Scientist: The target is a DUF4844 domain-containing protein from Alteromonas.

Target sequence: MEYSPLLEVQDQILVITQSTLSELKSFKDSELFAELPGSVPNEKQLLTKLLDSILDTIINGLLQNPSKLWVMETFLPVLEIMQMQDTEAKEHFGDHLEIIMDILNIESSDGFLSYYL

Starting minibinder: MTPEELRELLASFDRVSANASRRAPEIIRQAGGRMSPEEVRERIRRIFADVVIHFLRRLRRRLAAA

Modelled complex:
């Protein structure tokens, strides 16, 4: 049997309101990774691009897929990239994914985030 | 942070911790010859790490917003 950290995720039906979508859009429109210097090569740009991709996917698909498992699935390709980054980058990215989880009322990733970050 | 926000944060922590505590015996049972002891410990560690990390990040955000 092949292990996948997605197997650990306990799915949950999400309650999605207009406030939920508005908070996601507001977060996307904020200065993502504001704590990182913009003048150092490419790290802030990379992390922002990756998080933007997640936010776009969620904003466009969440009403059709109000599921914790689906959300973790949208994180997965980006987390595979983040697994290769240094510890500080992983911490900053994890902080931002936790904001998304808060907006969605997801209380835990069941170890999914900790596997990659 | 308001007392209501604190109560909600602590209630969330209690729910997530209780769920993690139920998961740990399940992981041990699943290990029956299929996983090394190190793999079992790491899976359990990750579940509880998420409980603590998520709680601390939420707390920090609530305190910073005040």
């Amino acid at each position: 049997m092949e292990y996948s950290p997605l197997l650990e995720v306990q799915d949950q039906i999400l309650v999605i309101t207009q406030s939920t979508l508005s908070e996601l859009k507001s977060f996307k429109d904020s200065e993502l990774f504001a704590e990182l210097p913009g003048s150092v090569p490419n790290e802030k740009q990379l992390l922002t691009k990756l998080l933007d991709s997640i936010l776009d996917t969620i904003i466009n698909g969440l009403l059709q897929n109000p599921s914790k498992l689906w959300v973790m699935e949208t994180f997965l390709p980006v987390l595979e990239i983040m697994q290769m980054q240094d510890t500080e980058a992983k911490e900053h990215f994890g902080d931002h994914l936790e904001i998304i989880m808060d907006i969605l009322n997801i209380e835990s990733s069941d170890g999914f985030l900790s596997y990659y970050l | 942070m308001t007392p209501e926000e604190l109560r909600e944060l602590l209630a969330s922590f209690d729910r997530v911790s209780a769920n993690a505590s139920r998961r740990a015996p399940e992981i041990i049972r699943q290990a029956g010859g299929r996983m090394s002891p190190e793999e079992v410990r790491e899976r359990i560690r990750r579940i509880f790490a998420d409980v603590v990390i998520h709680f601390l990040r939420r707390l920090r955000r609530r305190l910073a917003a005040a």

Every change in binding discussed here, like every structure, comes from computation rather than measurement.

The first mutant carries Ser12Lys and Asn19Gln in the binder's first helix. Ser12 hydrogen-bonds to target Glu107, and Asn19 to target Gln10. What happens?

Colleague: The modelled interface deteriorates. Lys12 only rests against Glu107, and Gln19 finds no steady partner. These hydrogen bonds may need short side chains.

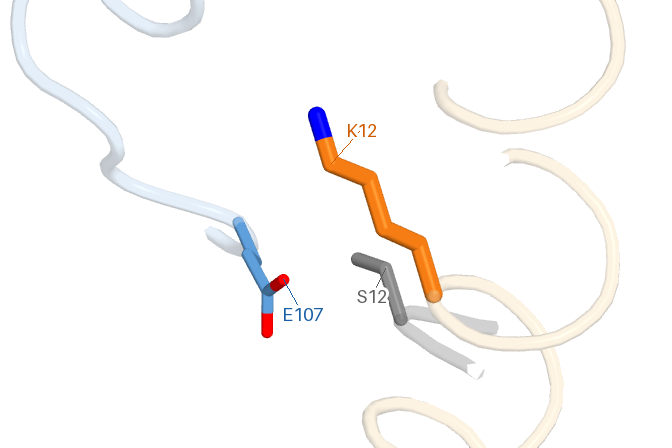
Ser12Lys beside target Glu107, with the old side chain gray, the new one orange and target residues blue. Throughout, dashed lines are the polar contacts of just the one model drawn; the text goes by what most predictions agree on, which may be fewer bonds.

Scientist: What about Arg23Thr with His54Arg? First-helix Arg23 forms a salt bridge with target Glu8. His54, in the second helix, hydrogen-bonds to target Glu98 and the Glu107 backbone, and touches Met101.

Colleague: Against the starting design, the modelled interface deteriorates. The binder has no reliable placement, so contacts cannot tell us which edit is responsible.

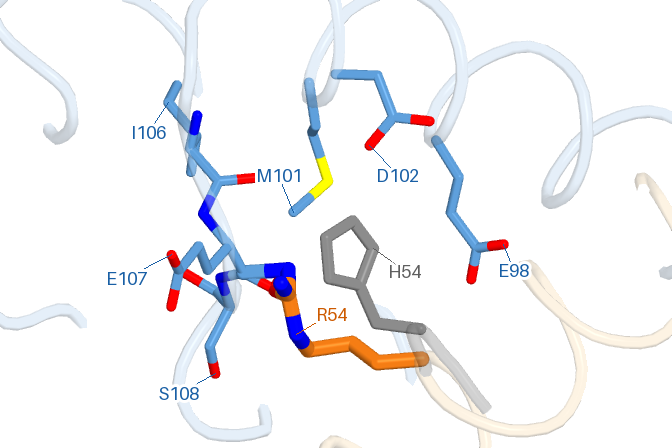
His54Arg near target Glu98, Met101 and Glu107.

Scientist: And Arg46Glu with Ala49Asp, in the second helix? Arg46 hydrogen-bonds to target Tyr3 and lies against Ser114 and Tyr115, while Ala49 grazes Ser114.

Colleague: This pair makes the modelled interface deteriorate. Glu46 only brushes Ser114 and Tyr115, and Asp49 has no stable contact. Added negative charge may suit this acidic target poorly.

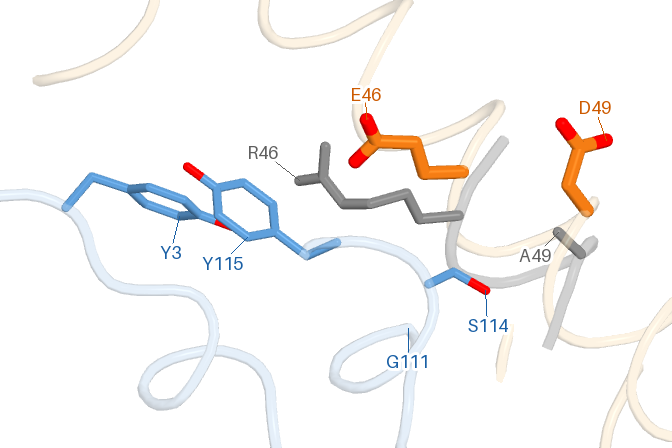
Arg46Glu and Ala49Asp near target Tyr3, Ser114 and Tyr115.

Scientist: Next come Arg15Tyr and Asp50His. First-helix Arg15 pairs with target Glu107. Second-helix Asp50 hydrogen-bonds to target Ser109, Ser114 and the backbone at Gly111 and Ser114.

Colleague: The modelled interface deteriorates sharply, leaving the binding position uncertain. Tyrosine lacks arginine's charge, and histidine probably cannot reproduce the small carboxylate's hydrogen bonds.

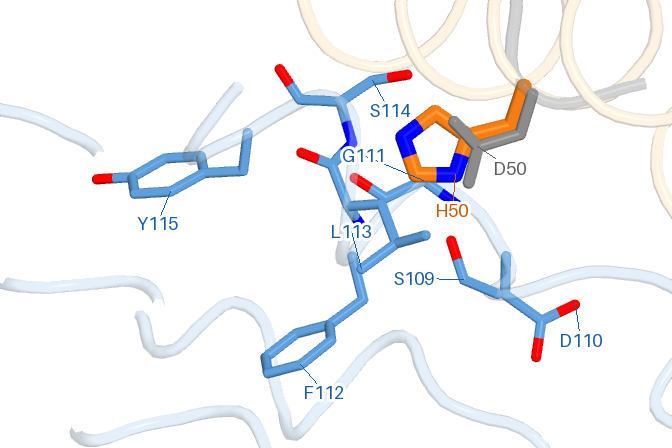
Asp50His, overlaid on the earlier pose, beside target Ser109, Gly111 and Ser114.

Scientist: Suppose His54Arg comes with Pro25Glu? His54 sits against target Glu98, Met101 and Glu107; first-helix Pro25 has no steady target contact.

Colleague: The modelled interface improves, making this the best design so far. Arg54 forms salt bridges with target Glu98 and Asp102 and hydrogen-bonds to the Ile106 and Glu107 backbone. Binder Arg61 also gains bridges to target Asp95 and Glu98. Glu25 stays unengaged, so arginine's reach and charge are the likelier cause, though the edits are not separated.

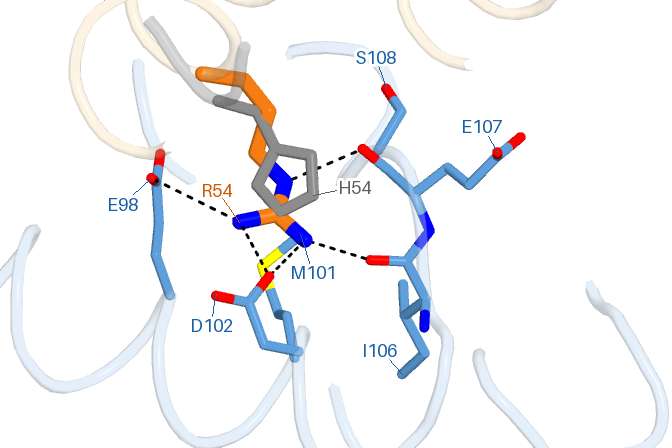
His54Arg near target Glu98, Asp102, Ile106 and Glu107.

Scientist: Building on that, what do Arg15His and Arg43Tyr do? Arg15 bridges to target Glu107, and second-helix Arg43 to target Glu8.

Colleague: They make the modelled interface deteriorate badly, with no dependable pose. Losing positive charge opposite those glutamates is a plausible reason.

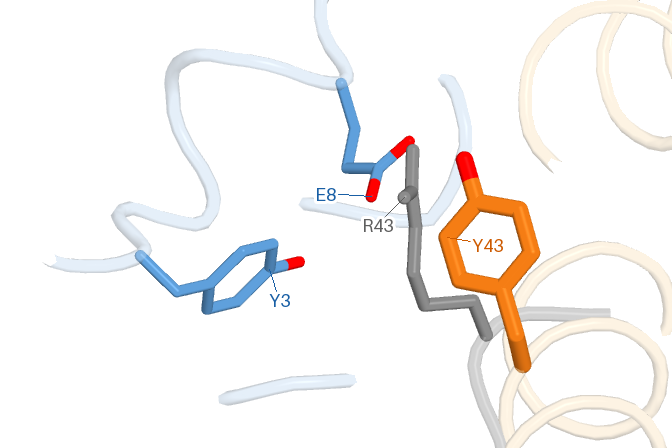
Arg43Tyr, overlaid on the earlier pose, near target Tyr3 and Glu8.

Scientist: How about Ile47Glu and Arg57Gln in the second helix? Ile47 grazes target Asp110. Arg57 lies over target Gly94 and pairs with Asp95 and Glu98.

Colleague: The binder's placement becomes unclear as the modelled interface deteriorates severely. Glu47 could repel Asp110, and neutral glutamine cannot form salt bridges.

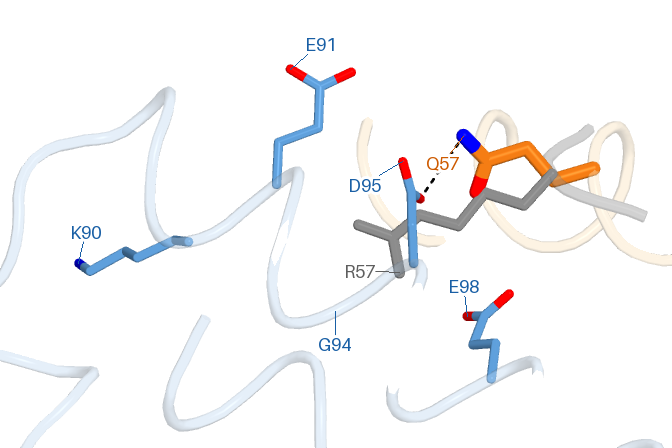
Arg57Gln near target Gly94, Asp95 and Glu98.

Scientist: Take Val16Ala with Arg54His. First-helix Val16 nestles against target Glu107 and Ser108, while Arg54 bridges Glu98 and Asp102.

Colleague: Relative to the best design so far, the modelled interface deteriorates. Ala16 hardly reaches Glu107, and His54 hydrogen-bonds to Glu98 but forms no salt bridges. Lost packing and lost charge could both contribute.

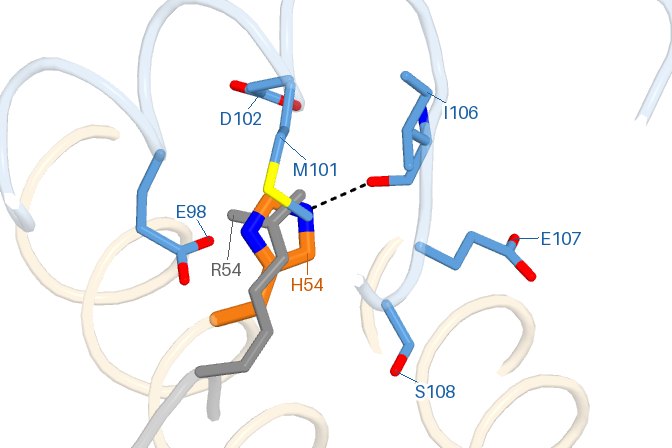
Arg54His near target Glu98, Met101 and Asp102.

Scientist: What follows from Arg15Glu and Arg60Glu? Arg15 pairs with target Glu107, and second-helix Arg60 with target Asp95.

Colleague: The modelled interface deteriorates greatly, and no trustworthy pose emerges. Each charge reversal probably turns attraction into repulsion.

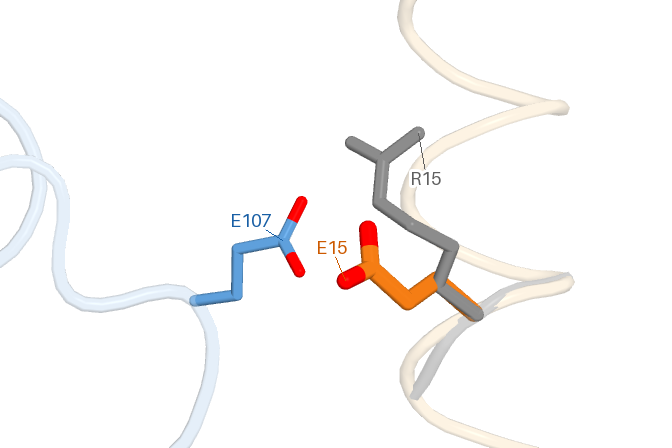
Arg15Glu, overlaid on the earlier pose, beside target Glu107.

Scientist: And Arg54Gln with Arg57Leu? Between them, these arginines engage Asp95, Glu98 and Asp102 on a target helix.

Colleague: Here the modelled interface deteriorates steeply. Gln54 keeps just a hydrogen bond to Glu98, Leu57 leans on Asp95, and binder Arg61 loses its bridges to Asp95 and Glu98. Neutral side chains seem inadequate for this acidic patch.

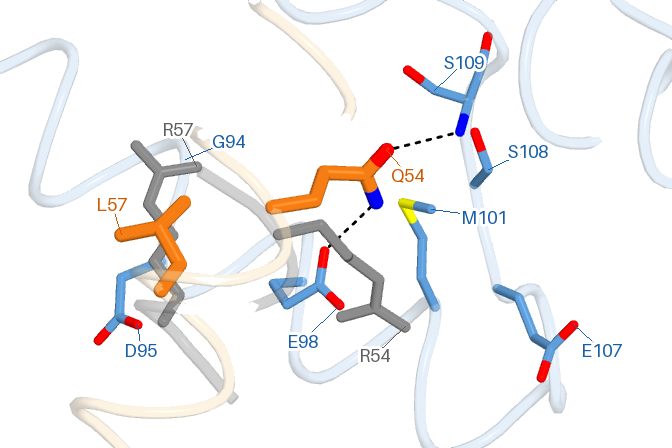
Arg54Gln and Arg57Leu near target Asp95 and Glu98.

Scientist: Consider Arg43Met and Arg57Ser. Arg43 pairs with target Glu8, and Arg57 with target Asp95 and Glu98.

Colleague: With both changed, the modelled interface deteriorates markedly and the binder has no convincing position. Presumably, removing charge at separate sites leaves too little to anchor it.

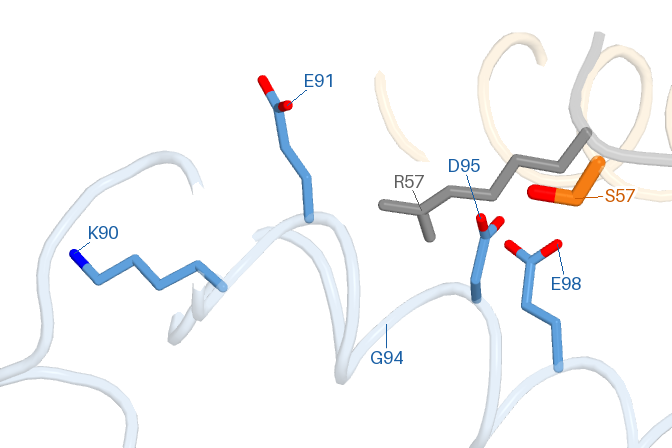
Arg57Ser, overlaid on the earlier pose, near target Asp95 and Glu98.

Scientist: What of Arg23Gln with Arg43Ile? Both arginines pair with target Glu8. Arg23 also touches target Gln10 and hydrogen-bonds to the Glu8 and Asp110 backbone.

Colleague: The modelled interface deteriorates. Gln23 preserves the backbone bonds and Ile43 settles against target Tyr3, but the salt bridges go, as does binder Asn19's bond to Gln10. The retained bonds may cushion the loss of charge.

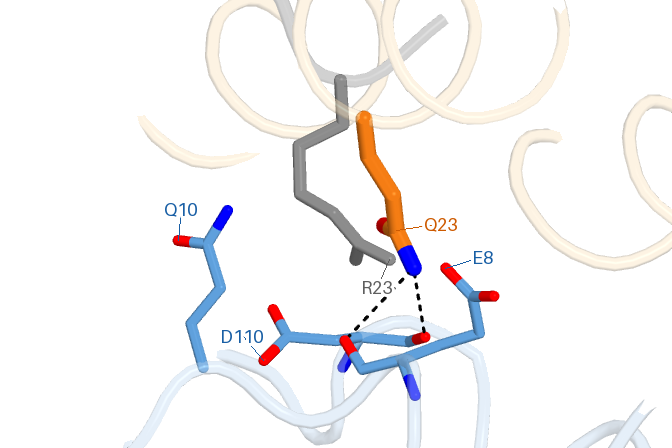
Arg23Gln near target Glu8, Gln10 and Asp110.

Scientist: What does Arg22Pro do alone? This first-helix arginine only skims target Gln10.

Colleague: It makes the modelled interface deteriorate dramatically. Pro22 has no steady contact, binder Asn19 loses target Gln10, and binder Asp50 shifts from target Ser114 toward Ser108. Proline lacks the backbone NH that helices rely on, so it probably distorts this one.

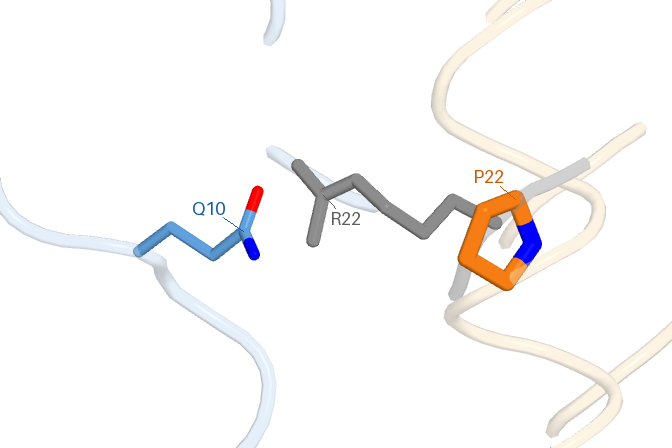
Arg22Pro beside target Gln10.

Scientist: And Arg43Tyr with Arg54Tyr? Arg43 bridges to target Glu8, and Arg54 to target Glu98 and Asp102.

Colleague: No credible pose remains, and the modelled interface deteriorates heavily. Aromatic bulk apparently cannot stand in for flexible, positive side chains.

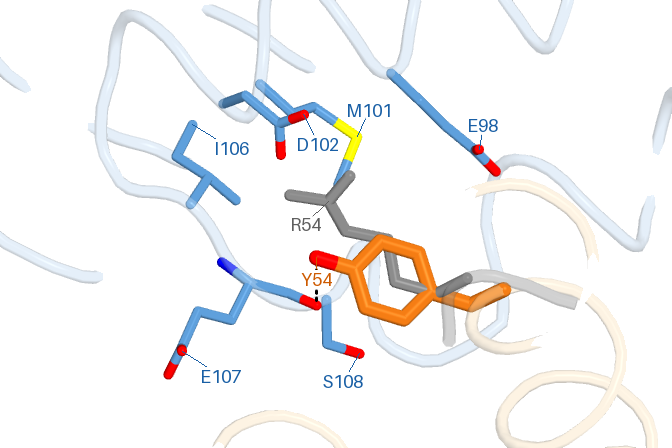
Arg54Tyr near target Glu98, Met101 and Asp102.

Scientist: How does Arg23Ala fare by itself? Arg23 contacts target Glu8, Gln10 and Asp110.

Colleague: The modelled interface deteriorates drastically, with no well-defined placement. This isolates Arg23 as important. Alanine offers neither its charge nor its side-chain hydrogen bonds, which probably help hold the target's Glu8 and Asp110 regions.

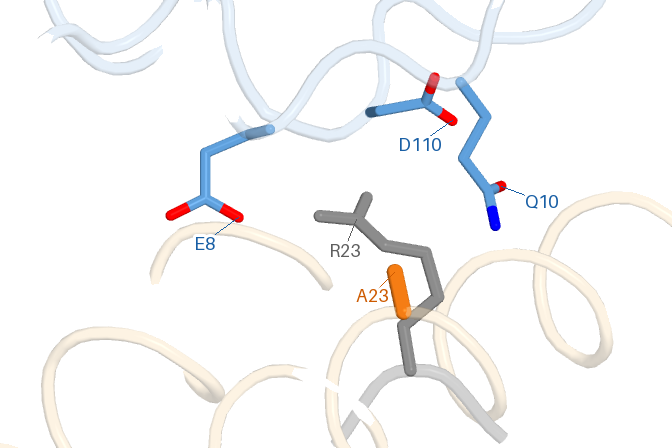
Arg23Ala, overlaid on the earlier pose, near target Glu8, Gln10 and Asp110.

Scientist: What about Arg46Asn? Arg46 hydrogen-bonds to target Tyr3 and rests on Ser114 and Tyr115.

Colleague: The modelled interface improves, and this becomes the best design so far. Asn46 only brushes target Gly111, Ser114 and Tyr115. Binder Ser12 gains packing against target Glu107, binder Arg43 against Tyr3, and binder Asp50's backbone bonds to Ser114, although binder Arg61 loses Asp95. Asparagine's own contacts do not explain the gain; a smaller, neutral residue may let its neighbours settle.

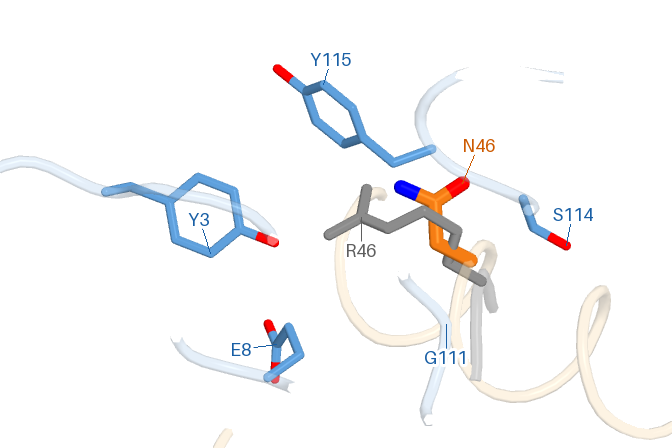
Arg46Asn near target Tyr3, Gly111, Ser114 and Tyr115.

Scientist: Which design is best overall, and what does this target want?

Colleague: The one carrying Pro25Glu, His54Arg and Arg46Asn, whose modelled interface is confidently placed and improves greatly on the start.

Final sequence: MTPEELRELLASFDRVSANASRRAEEIIRQAGGRMSPEEVRERIRNIFADVVIRFLRRLRRRLAAA

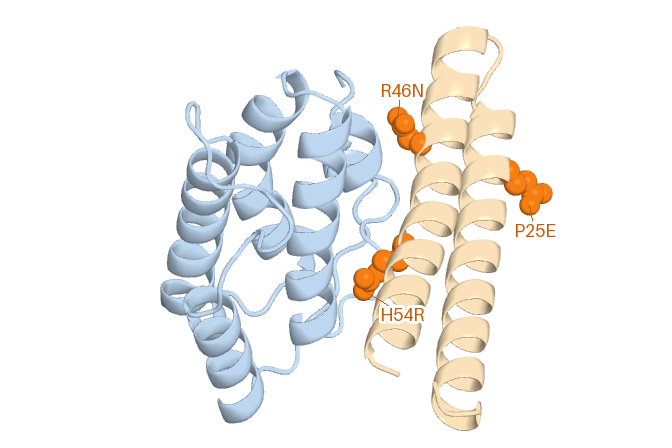
The final complex, with the target pale blue, the binder pale orange and changed side chains as orange spheres.

The predictions favor long, positive side chains facing the target's acids. Binder Arg54, Arg57, Arg58, Arg60 and Arg61 cover target Asp95, Glu98 and Asp102. Binder Arg23 and Arg43 meet target Glu8, with Arg23 also reaching Asp110, and binder Arg15 meets target Glu107.

Elsewhere on the binder, they favor short polar residues at Ser12, Asn19 and Asn46, packing from Val16, and Asp50 hydrogen-bonding to the target between Ser109 and Ser114. Most of these preferences rest on paired edits or contacts alone; only positions 22, 23 and 46 are changed singly. The predictions argue against neutralizing or reversing the salt-bridging arginines, adding acids near the target's own, and placing proline at binder position 22.